# Nanobody design against a threonyl-tRNA synthetase editing domain

The starting design is a 125-residue nanobody (VHH) modelled against one edge of its target, a threonyl-tRNA synthetase editing domain-containing protein from Candidatus Moranbacteria. All structures and outcomes here come from prediction rather than measurement.

Target sequence: MKCLFLDAIEYGAGKPREDETEQMEDCLVILVTFEIGDGEKQVKRLVKEIRRIARKCGSLGTRNVALVPFCHLSSRLLDPESAKRLLSQCEQLLKKSLDLLVSEFGVEKGLLLNVRTCQGNIKFREF

Starting nanobody: QVQLQESGGGLVQAGGSLRLSCAASGRSISDYTMGWFRKAPGKEREFVAAITSRVGRTYYADSVKGRFAFSRDNAKNTVYLQMNSLKPEDTAVYYCVASDSRYIRIGKEDSYDYWGQGTQVTVSS

The predicted pose of the binder on its target:
Amino acid sequence: MKCLFLDAIEYGAGKPREDETEQMEDCLVILVTFEIGDGEKQVKRLVKEIRRIARKCGSLGTRNVALVPFCHLSSRLLDPESAKRLLSQCEQLLKKSLDLLVSEFGVEKGLLLNVRTCQGNIKFREF
Amino acid sequence: QVQLQESGGGLVQAGGSLRLSCAASGRSISDYTMGWFRKAPGKEREFVAAITSRVGRTYYADSVKGRFAFSRDNAKNTVYLQMNSLKPEDTAVYYCVASDSRYIRIGKEDSYDYWGQGTQVTVSS
């Protein structure tokens, strides 16, 4: 499992029509690639790291999290149905403690990423 | 809670211009994503425009893009919708809306918890 963690001023995703945009401000954005061999162990490690990093975003931490399926960080892709199950497990573990946006799996969409200009604004993690 | 009052509606000829205002009270608009929806007779309510709370990014329905301009004046606690090149199809009741949610689906009514009473815009041919 490979992830980018982005400390973002704003995140937007949607189809070409602007009214179809999902939007979040002052958020931690996670681009996640599910890999062959990923399972519950990798999900638990990801969830723990999301919570840890979110506490460091901004002056007081953030509860605003966008979890985004993003198949471009690896060539060793998990099958779509298994990846959906892992994404749903991430959502179930995170939604109780965070203001969570989970981007729709398997749908082509435009991305707007306005990443904060600071040290540690982009983190790479493997699980 | 934030209260919203629209003004500036009226009758205008096709090709004309009109400026809607939405004055907020109770809370600062700087904490809200603000928007406009409209309801025409025999149609469902539709999204018109939104402006985000922090960045101030504007979003428009395809039907109004390039003709309408949404702006915010935090000092006056007011937002404005400049409507240019008006068409008979723009005839509707226009509602000012607000959301204090950090996660918003821009064009969805249920993203917005606060609604004004609406102002009538009528565009004659």
């Amino acid at each position: 499992m490979k992830c980018l963690f982005l400390d973002a001023i704003e995140y937007g995703a949607g189809k070409p029509r602007e009214d179809e945009t999902e939007q979040m401000e002052d958020c931690l954005v996670i681009l996640v690639t599910f890999e062959i061999g990923d399972g519950e162990k990798q999900v638990k490690r990801l969830v723990k790291e999301i919570r840890r990093i979110a506490r460091k975003c901004g002056s007081l931490g953030t509860r605003n999290v966008a979890l985004v399926p993003f198949c471009h960080l690896s060539s060793r892709l998990l099958d779509p149905e298994s990846a959906k199950r892992l994404l749903s497990q991430c959502e179930q573990l995170l939604k109780k403690s965070l203001d969570l946006l989970v981007s729709e799996f398997g749908v082509e969409k435009g991305l707007l990423l306005n990443v904060r200009t600071c040290q540690g604004n982009i983190k790479f993690r493997e699980f | 809670q934030v209260q919203l009052q629209e003004s500036g509606g009226g009758l205008v000829q096709a090709g004309g211009s009109l400026r809607l205002s939405c004055a907020a009270s109770g809370r600062s608009i700087s904490d809200y994503t603000m928007g406009w929806f409209r309801k025409a007779p025999g149609k469902e309510r539709e999204f018109v425009a939104a402006i985000t709370s922090r960045v101030g990014r504007t979003y428009y329905a395809d039907s109004v893009k390039g003709r309408f301009a949404f702006s915010r004046d935090n000092a006056k606690n007011t937002v404005y919708l400049q409507m240019n090149s008006l068409k008979p199809e723009d005839t509707a009741v226009y509602y000012c809306v607000a959301s204090d949610s950090r996660y918003i689906r821009i064009g969805k009514e249920d993203s917005y918890d606060y609604w004004g009473q609406g102002t009538q815009v009528t565009v004659s041919s």

Residues are numbered sequentially along each chain, without an antibody numbering scheme.

The nanobody sits along an acidic stretch of the target, from the loop holding E18 and D19 through the strand T21 to E25. In CDR3, I104, I106 and G107 pair backbone to backbone with target Q23, T21 and D19, while Y103 rests against target M24 and L101. CDR2 gathers around target E25, with R54 and R57 forming salt bridges to target D26 and E10, and Y59 lying across target E18, T21 and Q23. Framework residues F47, Y60 and K65 meet the target loop.

## 1. R54K + S101G

After R54K + S101G, predicted affinity for the target is about the same. In CDR2, lysine keeps the arginine's backbone hydrogen bond and side-chain contact with target E25, though the salt bridge to target D26 is absent. CDR3 position 101 has no steady contact as either serine or glycine. The starting design stays in place.

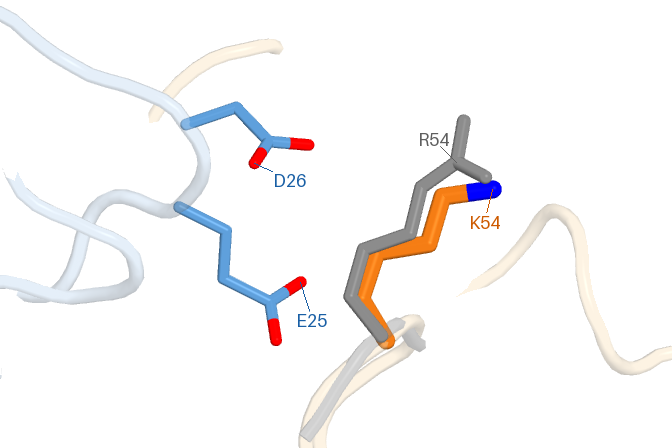
R54K beside target E25 and D26, with the old side chain gray, the new one orange and target residues blue. In every panel, a dashed line is a polar contact in that particular model; only those that persist from model to model count as bonds in the text.

## 2. S53A + R102K + R105Y

The S53A + R102K + R105Y variant gains predicted affinity. In CDR2, alanine gives up the serine's hydrogen bond to target E25. In CDR3, K102 lies against target D99 where the arginine met N64, and Y105 settles against target E22, which R105 only grazed.

The broad tyrosine ring may cover the strand better, but no mutation is tested alone. All three carry forward into the new best design so far.

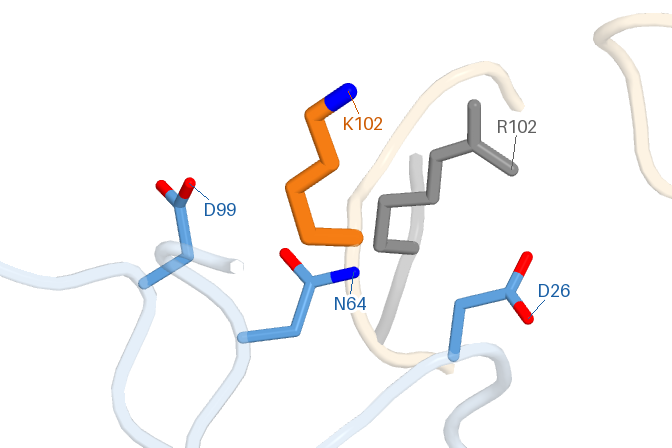
R102K with target D26, N64 and D99.

## 3. R54G + Y59L + Y103D

The modelled effect of R54G + Y59L + Y103D is sharply reduced engagement, with no reliable pose. Glycine removes the side chain that lay against target E25, and leucine replaces the ring spanning target E18, T21 and Q23. Aspartate puts a charge where Y103 met the hydrophobic target residues M24, L100 and L101. Any of these could be costly, and none is kept.

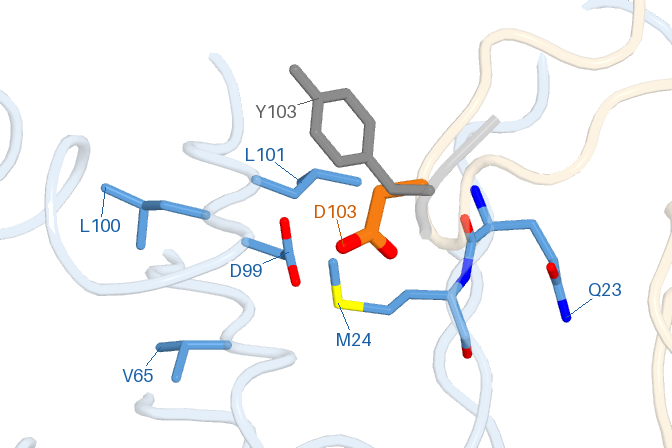
Y103D laid onto the earlier design's pose, near target M24, L100 and L101.

## 4. D31E + T33A + R54K + I104L

The predicted outcome of D31E + T33A + R54K + I104L is a gain in binding. K54 keeps the contacts with target E25 and adds a salt bridge to target D26, which the arginine lacked in the preceding best design. L104 preserves the backbone pairing with target Q23. CDR1 positions 31 and 33 make no steady contact before or after.

The salt bridge may help, but R54K brought neither that bridge nor a gain in trial 1, so its value may depend on the surrounding residues. All four mutations carry forward.

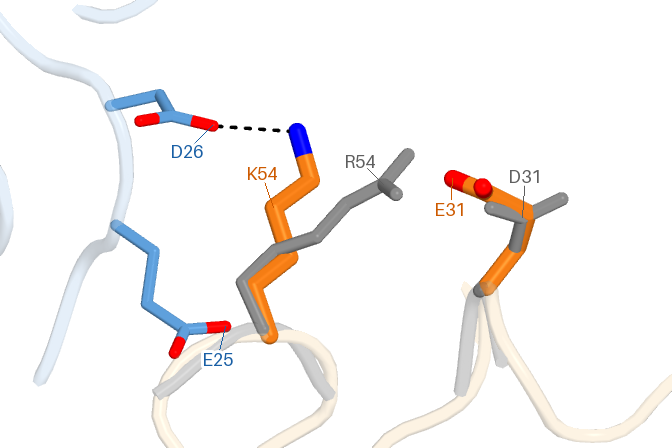
R54K and D31E, with target E25 and D26.

## 5. V55S + G107K

The V55S + G107K variant shows much poorer predicted binding. Serine trades the valine's packing against target E10 and E25 for hydrogen bonds. K107 forms a salt bridge with target D19 and reaches E20, but the glycine's backbone pairing with D19 disappears.

The pose shifts: Y105 picks up target E20, while F47 loses target D19, and Y59 and Y60 lose target E18. The new polar contacts apparently cannot make up for the disturbed fit at the loop. Both mutations are dropped.

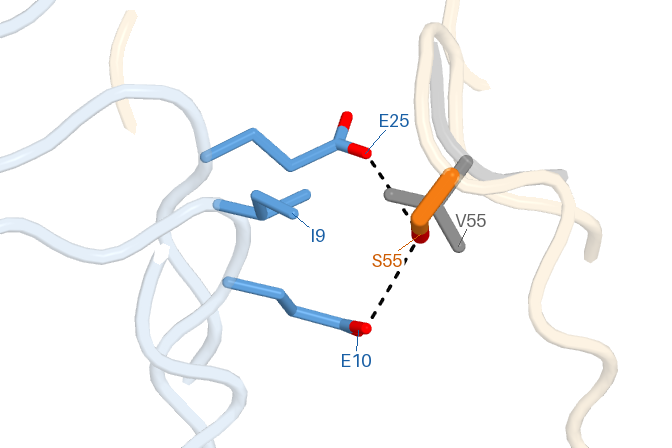
V55S beside target I9, E10 and E25.

## 6. T58Y + Y59A

The T58Y + Y59A variant is expected to bind far more weakly than the best design so far, and no dependable pose emerges. T58 only brushed target E18, whereas Y59 covered target E18, T21 and Q23. Shrinking that ring to a methyl group is the likelier cause, although the added bulk at 58 may contribute. The trial 4 design stands.

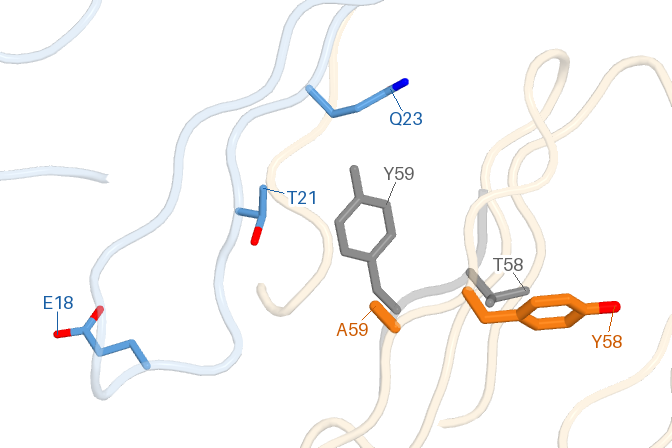
Y59A and T58Y near target E18, T21 and Q23.

## 7. K54E + Y59M + K102T

After K54E + Y59M + K102T, predicted affinity is much lower, and the complex cannot be modelled with confidence. Glutamate at 54 would face the like charges of target E25 and D26. Methionine lacks the flat ring of Y59, and threonine removes the long, positive side chain next to target D99. Their effects cannot be separated, and all are discarded.

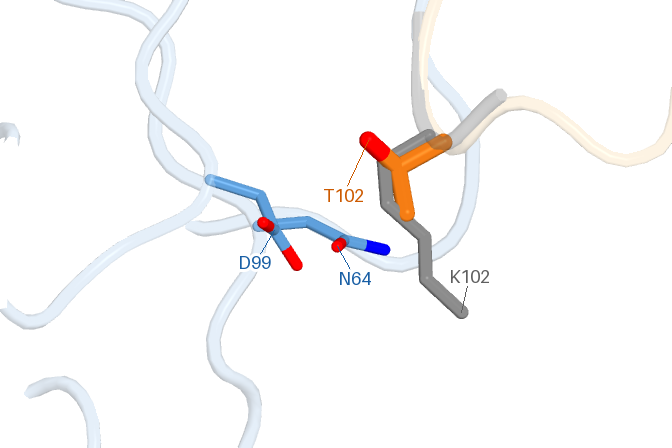
K102T with target N64 and D99.

## 8. L104I + Y105R + I106V

The L104I + Y105R + I106V variant roughly keeps its predicted affinity. Backbone pairing with target Q23 and T21 survives, as suits bonds that do not use the side chains. R105 exchanges the tyrosine's packing against target E22 and L101 for a salt bridge with E22, perhaps a fair trade. The shorter V106 still touches target T21 but no longer Q23. The best design so far is unchanged.

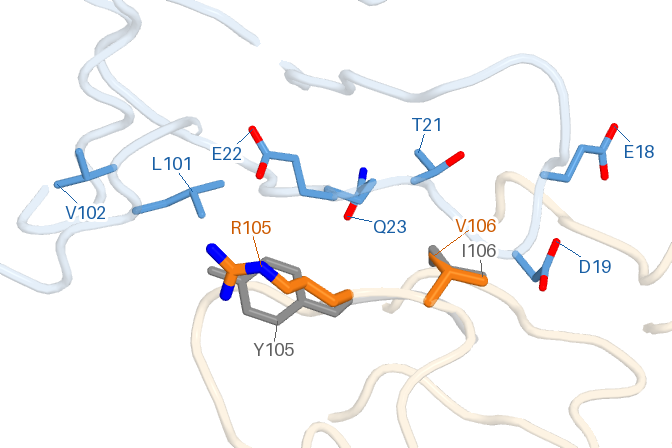
I106V and Y105R near target T21, E22, Q23 and L101.

## 9. K54G + L104Q + Y105F

With K54G + L104Q + Y105F, modelled engagement is reduced. G54 retains the backbone hydrogen bond to target E25 but loses the packing there and the salt bridge to target D26. Q104 adds a hydrogen bond to target Q23, and F105 keeps the tyrosine's contacts with target E22 and L101. The missing lysine side chain is therefore the most visible explanation. The variant is set aside.

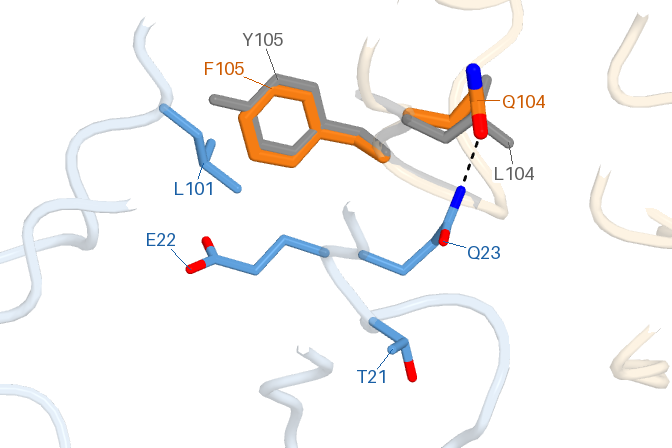
Y105F and L104Q with target T21, E22, Q23 and L101.

## 10. V55R + G56N

The predicted outcome of V55R + G56N is a loss of binding. R55 reaches target I9 and forms a salt bridge with target D26, but it leaves target E10 and comes close to the positive target R116. K54 also stops packing against target E25, while N56, like the glycine, hardly meets it. Repulsion and crowding may outweigh the new bridge, even on this acidic surface. Neither mutation is kept.

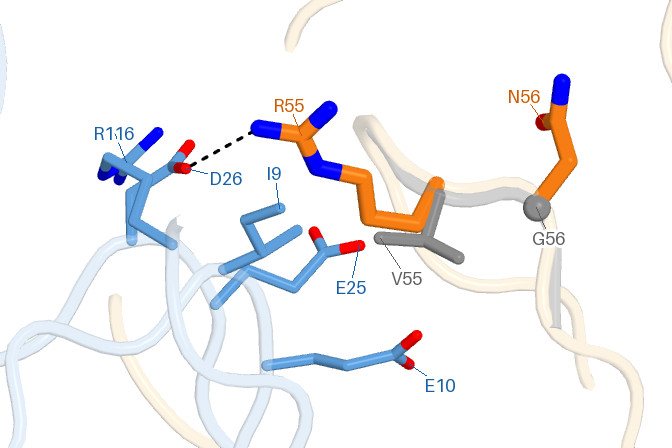
V55R and G56N near target I9, E10, E25, D26 and R116.

## 11. A53G + Y105N

The A53G + Y105N variant shows much poorer predicted binding. G53 loses the backbone hydrogen bond that A53 makes to target E25 in the best design so far, possibly because glycine loosens the loop. Asparagine only skims target T21 and E22, where tyrosine lay against target E22 and L101. Y59 loses target Q23 as well. With both CDR2 and CDR3 making less contact, the variant is dropped.

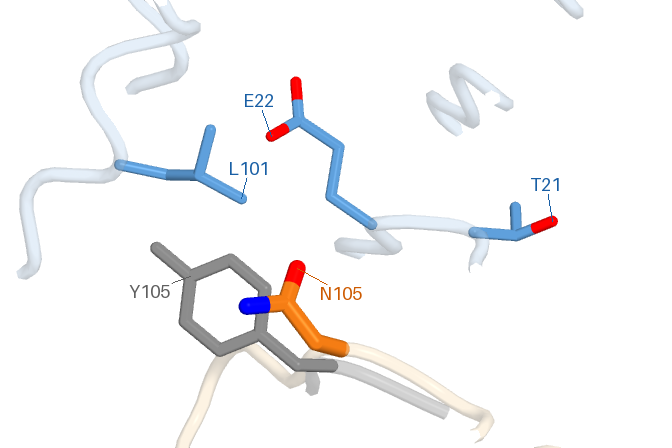
Y105N beside target T21, E22 and L101.

## 12. A53K + K54H + V55N

The A53K + K54H + V55N variant will presumably bind far more weakly than the best design so far, and it yields no trustworthy pose. All three original residues hydrogen-bond to target E25 through their backbones. Added bulk at 53, a mostly neutral histidine at 54 and a polar side chain at 55 could together upset that arrangement. The trial 4 design remains.

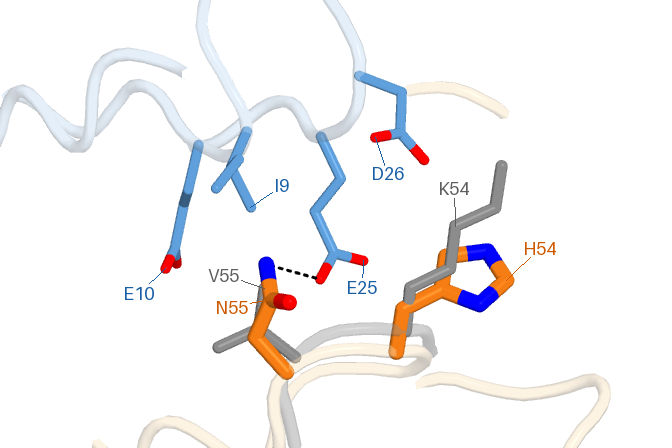
V55N and K54H with target I9, E10, E25 and D26.

## 13. K54R + V55A + Y59E + G107F

After K54R + V55A + Y59E + G107F, predicted affinity is much lower, with no convincing placement on the target. Arginine at 54 was tolerated earlier, so the other mutations are stronger suspects. Alanine trims the side chain that met target E10, glutamate replaces the Y59 ring with a negative charge beside target E18, and phenylalanine adds bulk where G107 paired with target D19. None carries forward.

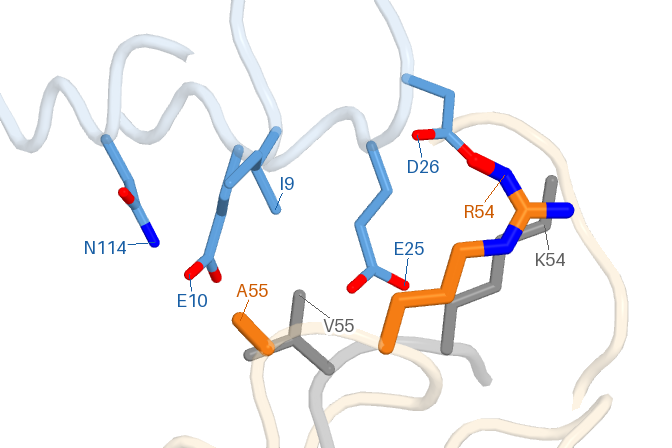
V55A and K54R near target I9, E10, E25 and D26.

## 14. Y103V + I106V

The Y103V + I106V variant gains predicted affinity. V103 keeps the hydrophobic contact with target M24 and L101 but gives up L100. V106 retains its backbone pairing and packing with target T21 and lets go of Q23.

The contacts do not explain the gain, though valine's preference for strand conformations may suit this part of CDR3. I106V was also part of the even result in trial 8, which hints at Y103V without isolating it. This becomes the best design so far.

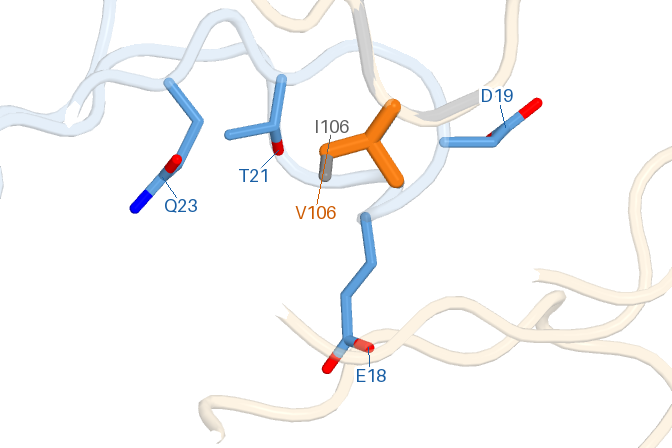
I106V with target E18, D19, T21 and Q23.

## 15. V55I + G56R + Y105I + V106I

For V55I + G56R + Y105I + V106I, modelled engagement is greatly reduced. I55 and I105 keep their predecessors' contacts with target E10, E25 and E22, I106 regains target Q23, and R56 finds no steady partner. Elsewhere, A53 loses its backbone hydrogen bond to target E25, and K65 no longer packs against target E18. Extra bulk in CDR2 may strain the loop, but the contacts account only partly for so large a drop. The mutations are discarded.

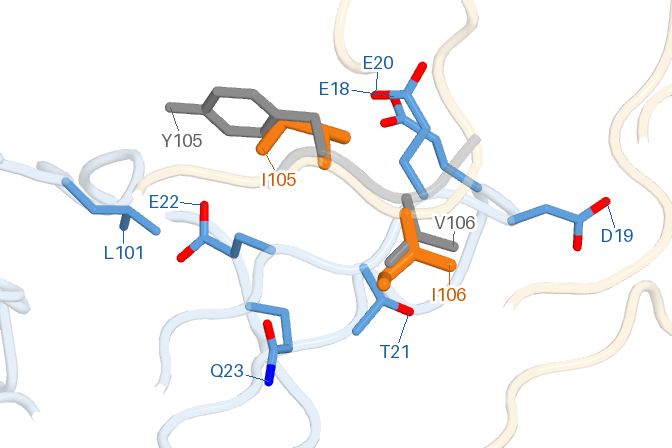
V106I and Y105I near target T21, E22, Q23 and L101.

## Final design

The best design overall comes from trial 14 and carries D31E + T33A + S53A + R54K + R102K + Y103V + I104L + R105Y + I106V. It is predicted to bind far better than the start, with a confidently modelled interface.

Final nanobody: QVQLQESGGGLVQAGGSLRLSCAASGRSISEYAMGWFRKAPGKEREFVAAITAKVGRTYYADSVKGRFAFSRDNAKNTVYLQMNSLKPEDTAVYYCVASDSKVLYVGKEDSYDYWGQGTQVTVSS

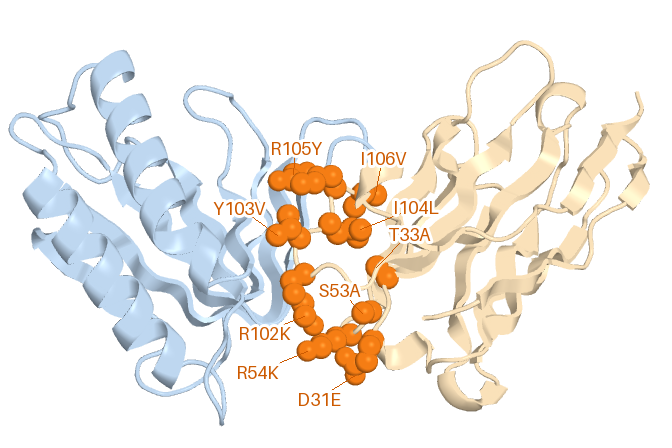
The whole final complex, with the target pale blue, the binder pale orange and side chains that differ from the start as orange spheres.

## What the target wants from a binder

The predictions favor a CDR3 whose backbone pairs with target D19, T21 and Q23, using aliphatic residues at 104 and 106 and glycine at 107. They favor a hydrophobic residue at 103 against target M24 and L101, where valine is enough, and lysine at 102 near target D99. Tyrosine at 105 suits target E22, with arginine a possible alternative.

In CDR2, they favor a compact A53, a positive side chain at 54 near target D26, and V55, with the backbone of all three holding target E25. Y59 is worth preserving, since every variant replacing it lacked a reliable pose, though each carried other mutations too. The salt bridges from R57 to target E10 and from K65 to target E18 are present in both the starting and final designs, but neither residue was varied.

The predictions argue against acidic residues at 54, 59 or 103, bulk at 56 or 107, and replacing V55, with the caveat that these changes were all tested in combinations. They give little reason to add a salt bridge if it disturbs the existing fit around target E18, D19 and E25.